Ribosome-binding factor A from Bradymonadales presents a chemically mixed site, in which helical leucines and methionines lie among acidic side chains, polar strand residues and loops. A binder must cover the nonpolar patches without stripping nearby polar groups of their hydrogen bonds.

Target sequence: MAHSKRGYKRSTRVAQQLHEVIAMLLLSDVDDPRVQKVQVISVEVSPDLTNAKIFYVMLDQREADPKTQAGLERIEGYLKHEIGKQLDLRYMPHLTFIYDESVERGRHMDELLSNLDIPEEDV

Starting sequence of the 93-residue helical minibinder: PGFPEILKKLKRLFKEQAKVVKKLLKDKENYKKYEKEFKKLHKEAVKAFKQLMAMGELTPEEILMFYQKFNVLKYYNWKYVQEGKAIEKARNQ

Co-folded model of the target and the binder:
């Protein structure tokens, strides 16, 4: 049953902001080896803005990994701290990391490198 | 510099990162050199990407595509660096 609440458009905007900040932090600032293969694919924020579901996949496997999940949960505090610095949120939502079983896994790196995974100049 | 120039710079930096990862794969004993070179290129690429996002001209689809390219390159550089470290540790044993 869908819940119509006044704040759901705001929850979509916050989800987009969280996705951008979290993806960038994982790219630039996090060195935890357990999360190096993580790709965040989407963020959903509850209508009351209290919970953010961070959906992710892993580049080189097609199943959940408890070590990766623990790594994400370990850095949750760091992520919240940095989110607070970059976004002007009234309240910080809880971050729940969810492995997305429905998304096809990334390809092997050797295949991507062989196919010149960096776009040529398409001017 | 404008949007087209920064976009071209980002694409070039991805290409150079890919080359470093390929060299690392073939020469893991020199992982320290390649990790250092990759981190410099990665930092420059992140800076260029942040500039592009601030201009507001990237579509959400383009942003996700660039995240994917960053993730692939960073992960495989890290993975091959770990393999190089393992080789070094086994030899120093």
């Amino acid at each position: 049953m869908a819940h119509s609440k006044r704040g759901y458009k705001r929850s979509t905007r916050v989800a987009q902001q969280l996705h951008e900040v979290i993806a960038m932090l994982l790219l630039s600032d996090v060195d935890d080896p357990r999360v190096q293969k993580v790709q965040v694919i989407s963020v959903e924020v509850s209508p009351d803005l209290t919970n953010a579901k961070i959906f992710y996949v892993m580049l080189d496997q097609r199943e959940a990994d408890p070590k990766t999940q623990a790594g994400l949960e370990r850095i949750e505090g760091y992520l919240k701290h940095e989110i607070g610095k970059q976004l002007d949120l009234r309240y910080m939502p809880h971050l729940t990391f969810i492995y997305d079983e429905s998304v096809e896994r990334g390809r092997h790196m050797d295949e991507l490198l062989s196919n010149l995974d960096i776009p040529e100049e398409d001017v | 510099p404008g949007f087209p120039e920064i976009l071209k710079k980002l694409k070039r930096l991805f290409k150079e990162q890919a080359k470093v990862v390929k060299k690392l794969l073939k020469d893991k004993e020199n992982y320290k050199k390649y990790e250092k070179e990759f981190k410099k290129l990665h930092k420059e690429a992140v800076k260029a990407f942040k500039q592009l996002m601030a201009m507001g001209e990237l579509t959400p689809e383009e942003i996700l595509m660039f995240y994917q390219k960053f993730n692939v390159l960073k992960y495989y550089n890290w993975k091959y660096v770990q393999e190089g470290k393992a080789i070094e540790k086994a030899r120093n044993q």

The binder's third helix made most of the initial contacts, reaching target E20, A23 and L27 in one region, Q36, K37, L59 and D60 in another, and L112 and I118 near the C terminus. Its second helix met target M24 and L27. Substitutions were made in the binder, each time starting from the best design so far, which also served as the comparison. All structures and outcomes were computed by prediction, and none was measured in an experiment.

## Design 1: A18M

A18M lengthened a first-helix alanine that grazed target D117 and I118. Predicted binding affinity following the substitution turned out lower, and alanine was retained. The methionine could not be placed reliably, so crowding against the target loop was only a possible explanation.

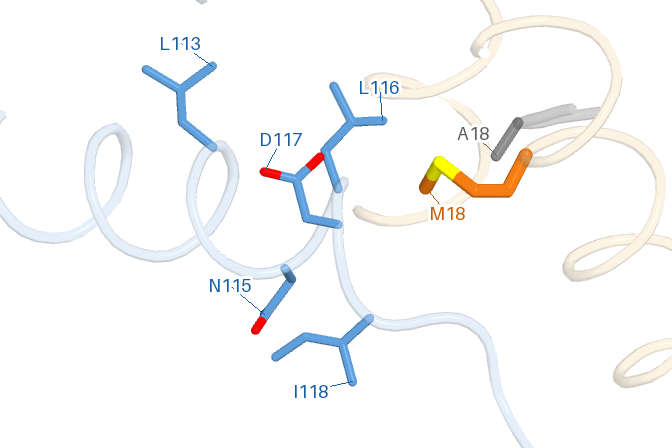
A18M is shown near target L116, D117 and I118, with the old side chain gray, the new one orange and target residues blue. In every panel, a dashed line is a polar contact in that particular model; a bond that most other predictions lack is treated as absent in the text.

## Design 2: K8N

K8N removed the charge of a first-helix lysine with no persistent target contact. With this substitution, recognition of the target was predicted to continue essentially unaltered. Asparagine likewise found no lasting partner, probably because the position lay outside the interface, and it was not kept.

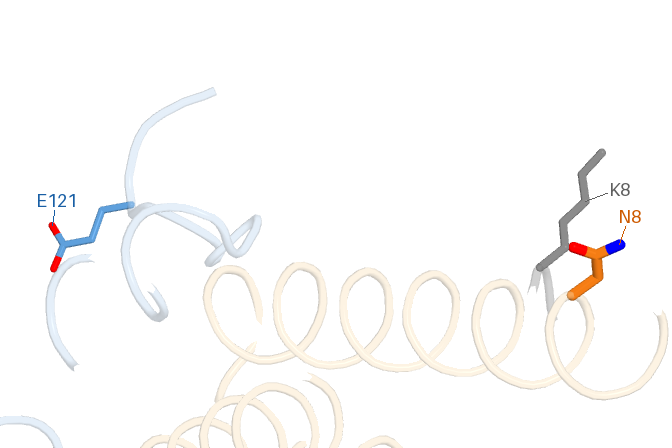
K8N is shown with target E121.

## Design 3: Y67L

Y67L replaced a third-helix tyrosine that hydrogen-bonded to the backbone of target E20 and rested against A23. Modelled binding after the substitution improved, and this became the best design so far. Leucine contacted target A23 and M24, while binder P60, I63 and L64 gained contacts with target Q16, E20 and H19, respectively. The smaller aliphatic side chain probably let the two helices settle together, outweighing the lost hydrogen bond.

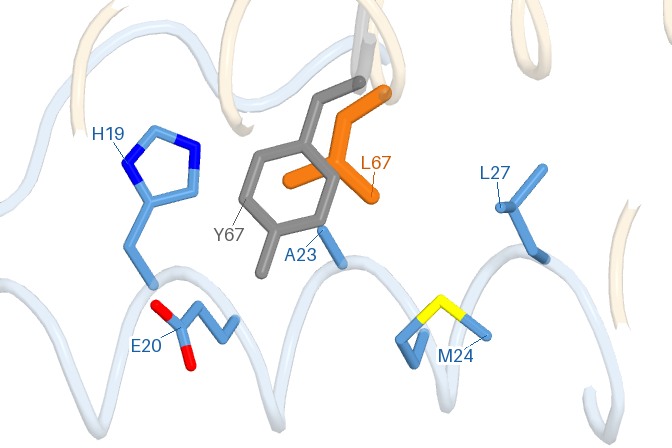
Y67L is shown with target E20, A23 and M24.

## Design 4: K15R

K15R exchanged one basic residue for another at a first-helix position lacking stable target contact. Computed affinity following the substitution turned out about the same, and lysine stayed. Arginine reached target P119, and binder K74 gained a hydrogen bond to the backbone of target L26. These gains may have been offset as binder P60 and V72 lost contact with target Q16 and L59, respectively.

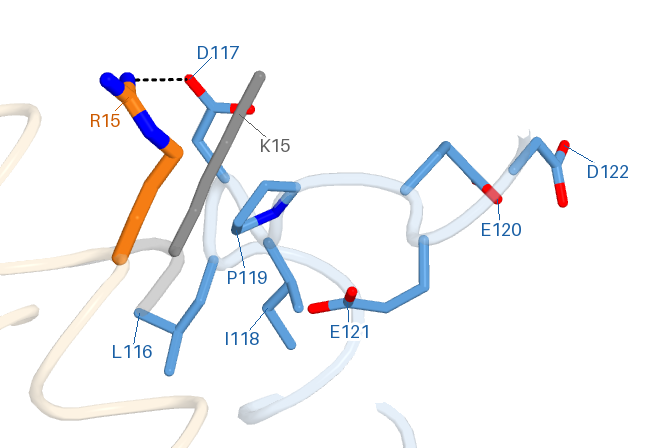
K15R is shown beside target residues L116 to D122.

## Design 5: K69I and Y75W

K69I replaced a lysine lying against target L112 and L116. Y75W, also in the third helix, replaced a tyrosine that contacted target Q36, K37, L59 and D60 and hydrogen-bonded to D60. With both made, recognition was predicted to deteriorate sharply, and the pair was discarded.

Isoleucine kept both leucine contacts, but tryptophan lost target Q36 and the hydrogen bond. Binder Q68 and V72 also parted from target Q39 and L59. The bulkier indole may have fitted poorly, although neither substitution was tested alone.

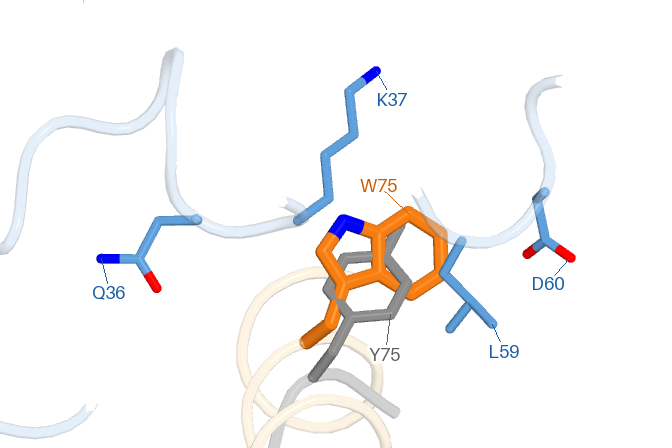
Y75W is shown with target Q36, K37, L59 and D60.

## Design 6: L64I

L64I moved the branch point of a third-helix side chain that touched target H19. Predicted binding after the substitution improved, and it was carried forward. Isoleucine contacted both H19 and E20 of the target, and binder N71 gained a hydrogen bond to the backbone of target V38. Branching nearer the main chain may have seated the helix better against the target strand.

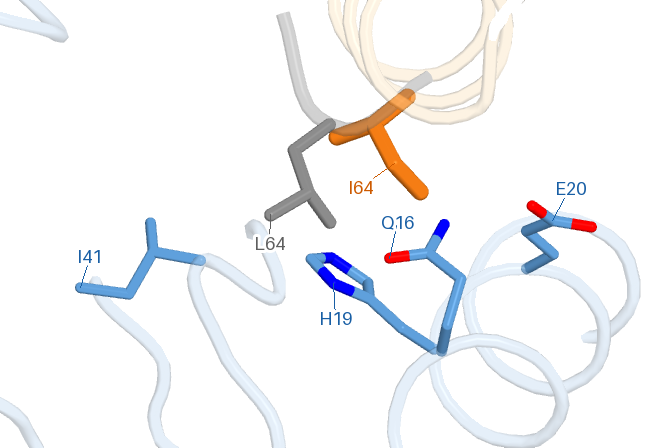
L64I is shown with target Q16, H19, E20 and I41.

## Design 7: F14I

F14I removed a first-helix aromatic ring that had no consistent contact with the target. Predicted affinity following the substitution turned out higher, giving a new best design so far. Isoleucine only brushed target L116, too little to explain the gain. A change in the packing of the binder's own helices was one possibility.

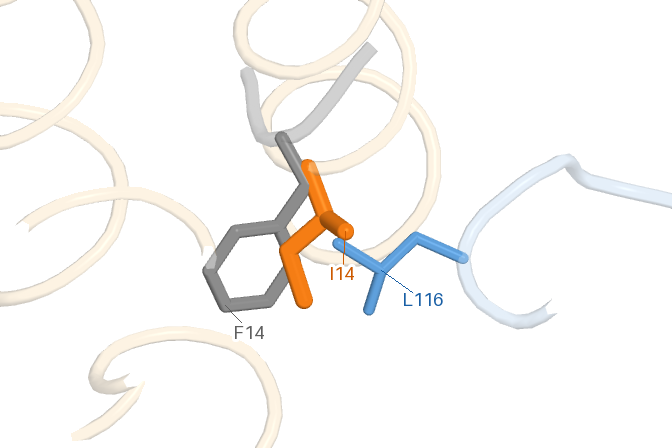
F14I is shown with target L116.

## Design 8: I63M

I63M replaced a third-helix isoleucine that lay against target E20. With this change, recognition was expected to deteriorate, so isoleucine was retained. Methionine still touched target E20, and binder K22 gained a contact with target P119, so the contacts did not account for the decline. A more flexible side chain may have cost more to order.

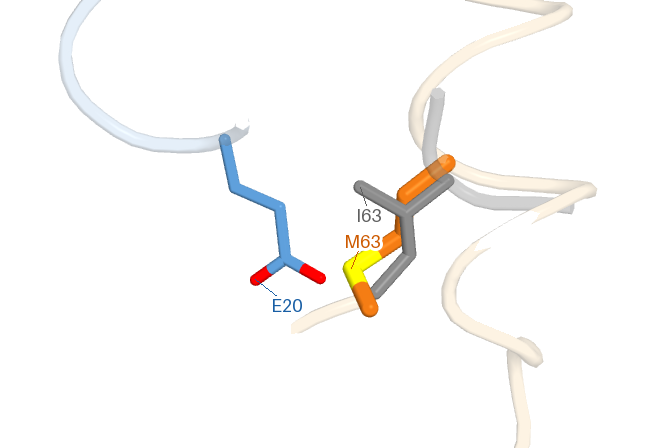
I63M is shown with target E20.

## Design 9: P60S and Y75R

P60S replaced a proline that touched target Q16 from the start of the third helix. Y75R replaced the tyrosine that lay among target Q36, K37 and L59 and hydrogen-bonded to D60. Modelled binding after the two substitutions deteriorated greatly, and neither was kept.

Serine hydrogen-bonded to target E20. Arginine contacted target K37 and L59, formed a salt bridge with D60 and hydrogen-bonded to the P33 backbone. However, binder K22 lost its salt bridge with target D117, binder N71 its hydrogen bond to target Q39, and binder V72 its contact with target L59. The new polar interactions apparently did not compensate, but the decline could not be assigned to either substitution.

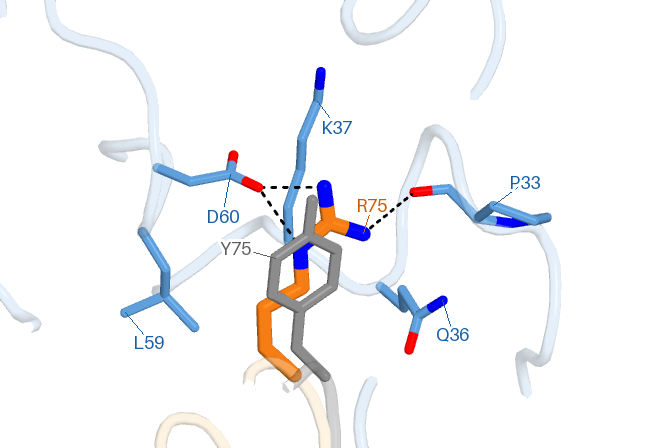
Y75R is shown with target P33, K37, L59 and D60.

## Design 10: F49L

F49L shrank a second-helix phenylalanine that rested on target M24. Computed affinity following the substitution turned out essentially unchanged, and the design was set aside. Leucine only skimmed target M24, while binder W78 gained a contact with target Q36. The aromatic ring at position 49 therefore seemed dispensable.

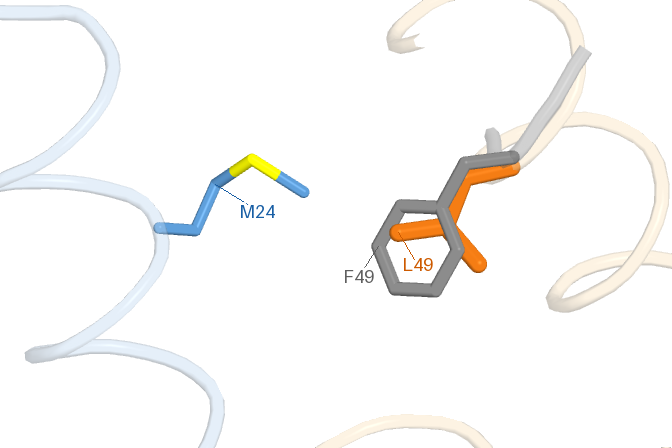
F49L is shown with target M24.

## Design 11: Y80F

Y80F removed the hydroxyl from a third-helix tyrosine in contact with target M109. Recognition was predicted to continue much as before, and tyrosine stayed. Phenylalanine preserved the contact, suggesting that the ring sufficed against this nonpolar partner. New contacts from binder K11 and I14 to target I118, and from binder A18 to target L116, brought no evident benefit.

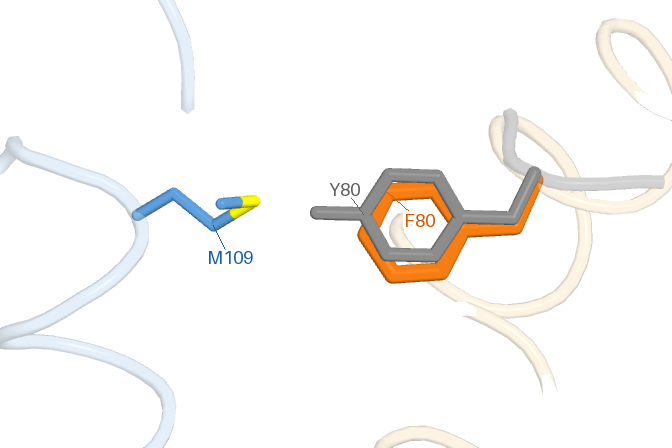
Y80F is shown with target M109.

## Design 12: P60R

P60R put a long, charged side chain in place of the proline touching target Q16. Predicted binding after the substitution deteriorated, and proline was retained. Arginine kept the contact and added a hydrogen bond to target Q16, leaving the loss unexplained by contacts. Proline's rigidity, well accommodated in the first turn of a helix, may have mattered more.

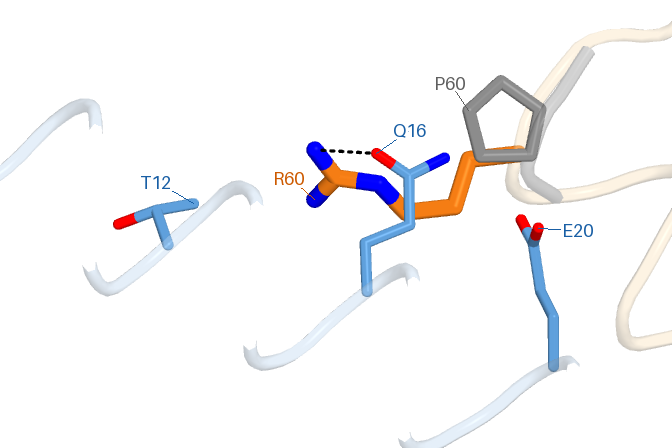
P60R is shown with target T12, Q16 and E20.

## Design 13: F49L and F70L

F49L and F70L replaced phenylalanines of the second and third helices that touched target M24 and L27, respectively. Predicted affinity following the pair turned out higher, and both were carried forward.

Each leucine kept its predecessor's partner. Binder V46 also reached target L27, binder L67 reached target E20, and binder Q68 hydrogen-bonded to the backbone of target V40. Smaller nonpolar side chains plausibly allowed a closer approach. Because F49L alone had made little difference, the gain probably required F70L, either by itself or in combination.

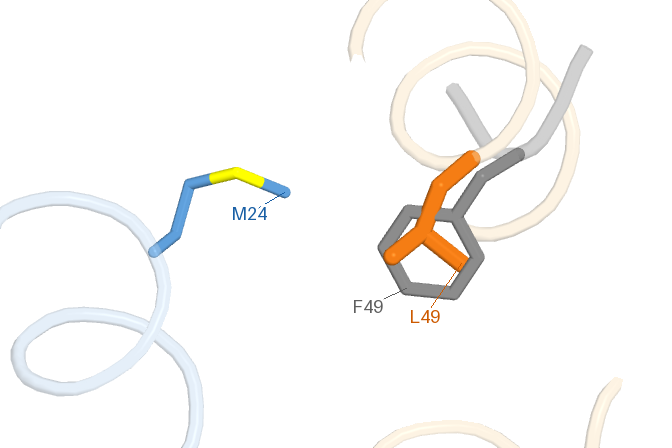
F49L is shown beside target M24.

## Design 14: K22R and Y75F

K22R replaced a first-helix lysine that formed a salt bridge with target D117 and touched P119. Y75F removed the hydroxyl bonded to target D60 from the ring lying among Q36, K37 and L59. With both made, recognition was expected to continue largely unaltered, and the pair was not adopted.

Arginine kept the salt bridge and hydrogen-bonded to the backbone of target L116 and D117, while phenylalanine preserved the ring contacts. Binder V21 met target I118, and binder E83 no longer sat close to the similarly charged target E121. These gains may have balanced the loss of the target P119 contact and D60 hydrogen bond.

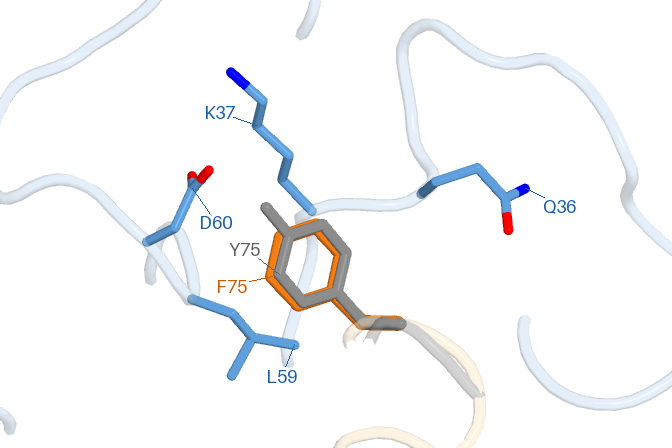
Y75F is shown with target Q36, K37, L59 and D60.

## Design 15: Y31W

Y31W enlarged a second-helix aromatic residue without sustained target contact. Modelled binding after the substitution remained comparable, and tyrosine was kept. Binder L25 and Y80 gained contacts with target E121, but tryptophan itself stayed clear of the interface, which probably explained the tolerance.

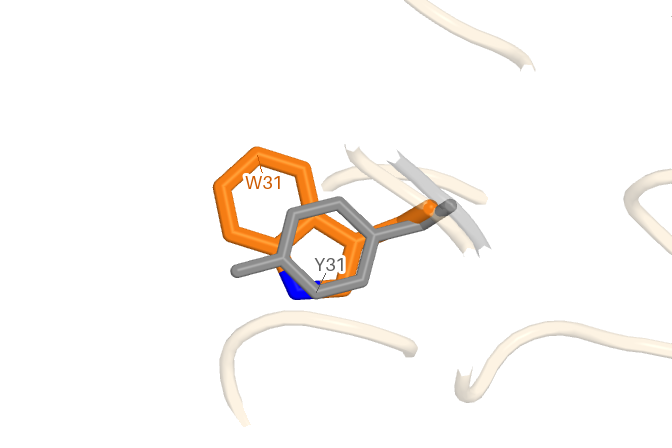
Y31W is shown with no target residue near enough to draw.

## Design 16: K50Q and L67M

K50Q neutralized a second-helix lysine lying on target M24, and L67M replaced the leucine contacting target E20, A23 and M24. Computed affinity following the pair turned out about the same, and neither was retained. Both new residues kept those partners. Binder L73 gained a contact with target I118, while binder I64 lost one with target E20. Aliphatic packing appeared to serve at both positions, although opposing effects could not be excluded.

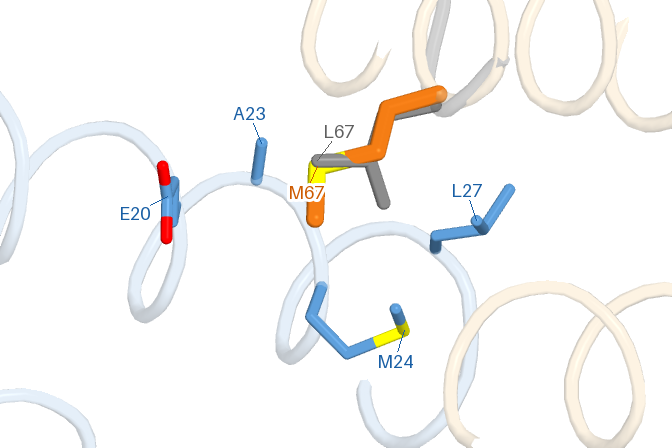
L67M is shown with target E20, A23, M24 and L27.

## Design 17: Y75F

Y75F was made alone, at the tyrosine that contacted target Q36, K37, L59 and D60 and hydrogen-bonded to D60. Recognition was predicted to continue essentially unaltered, and tyrosine stayed. Phenylalanine kept the packing without the hydrogen bond, suggesting that the fit of the ring mattered more than the hydroxyl.

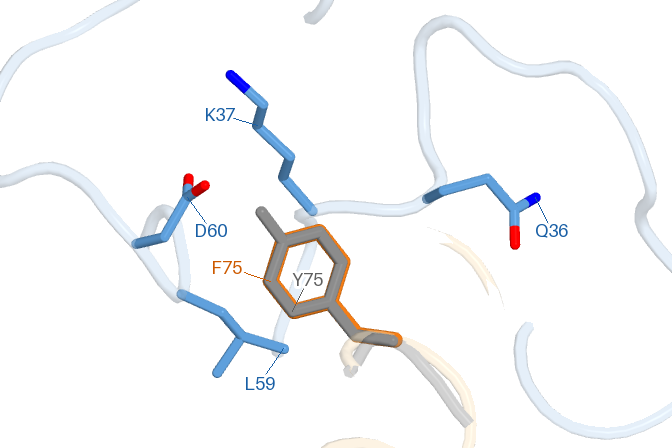
Y75F is shown among target Q36, K37, L59 and D60.

## The final design and the target's preferences

Design 13 was the best overall, combining F14I, F49L, L64I, Y67L and F70L. Its predicted binding was far better than that of the starting design, and its interface was modelled with confidence.

Final sequence: PGFPEILKKLKRLIKEQAKVVKKLLKDKENYKKYEKEFKKLHKEAVKALKQLMAMGELTPEEIIMFLQKLNVLKYYNWKYVQEGKAIEKARNQ

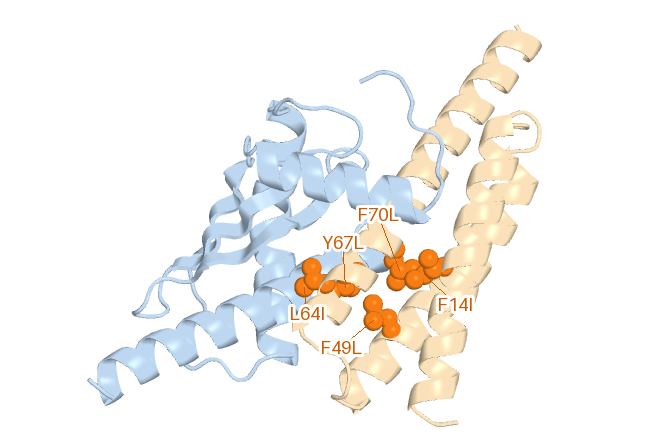
The final complex is shown with the target pale blue, the binder pale orange and side chains that differ from the start as orange spheres.

The predictions favored an interface carried by the binder's third helix, with compact nonpolar side chains facing the target helix from Q16 to L27. These were binder P60, I63, I64, L67 and L70, supported by V46 and L49 from the second helix. Binder Q68, N71 and K74 supplied polar side chains for hydrogen bonds to the target backbone. At binder position 75, tyrosine or phenylalanine suited the surface formed by target Q36, K37, L59 and D60. Binder K69, V72, L73 and Y76 covered the target's nonpolar C-terminal residues, while binder K22 paired with target D117 and binder K79 with target D60 and E121.

Within the binder, the predictions disfavored methionine at 18 or 63, arginine at 60 and tyrosine at 67. Tryptophan and arginine at 75 also warranted caution, although each appeared only alongside another substitution. Overall, modelled binding benefited more from well-fitting aliphatic side chains than from added bulk or new polar groups.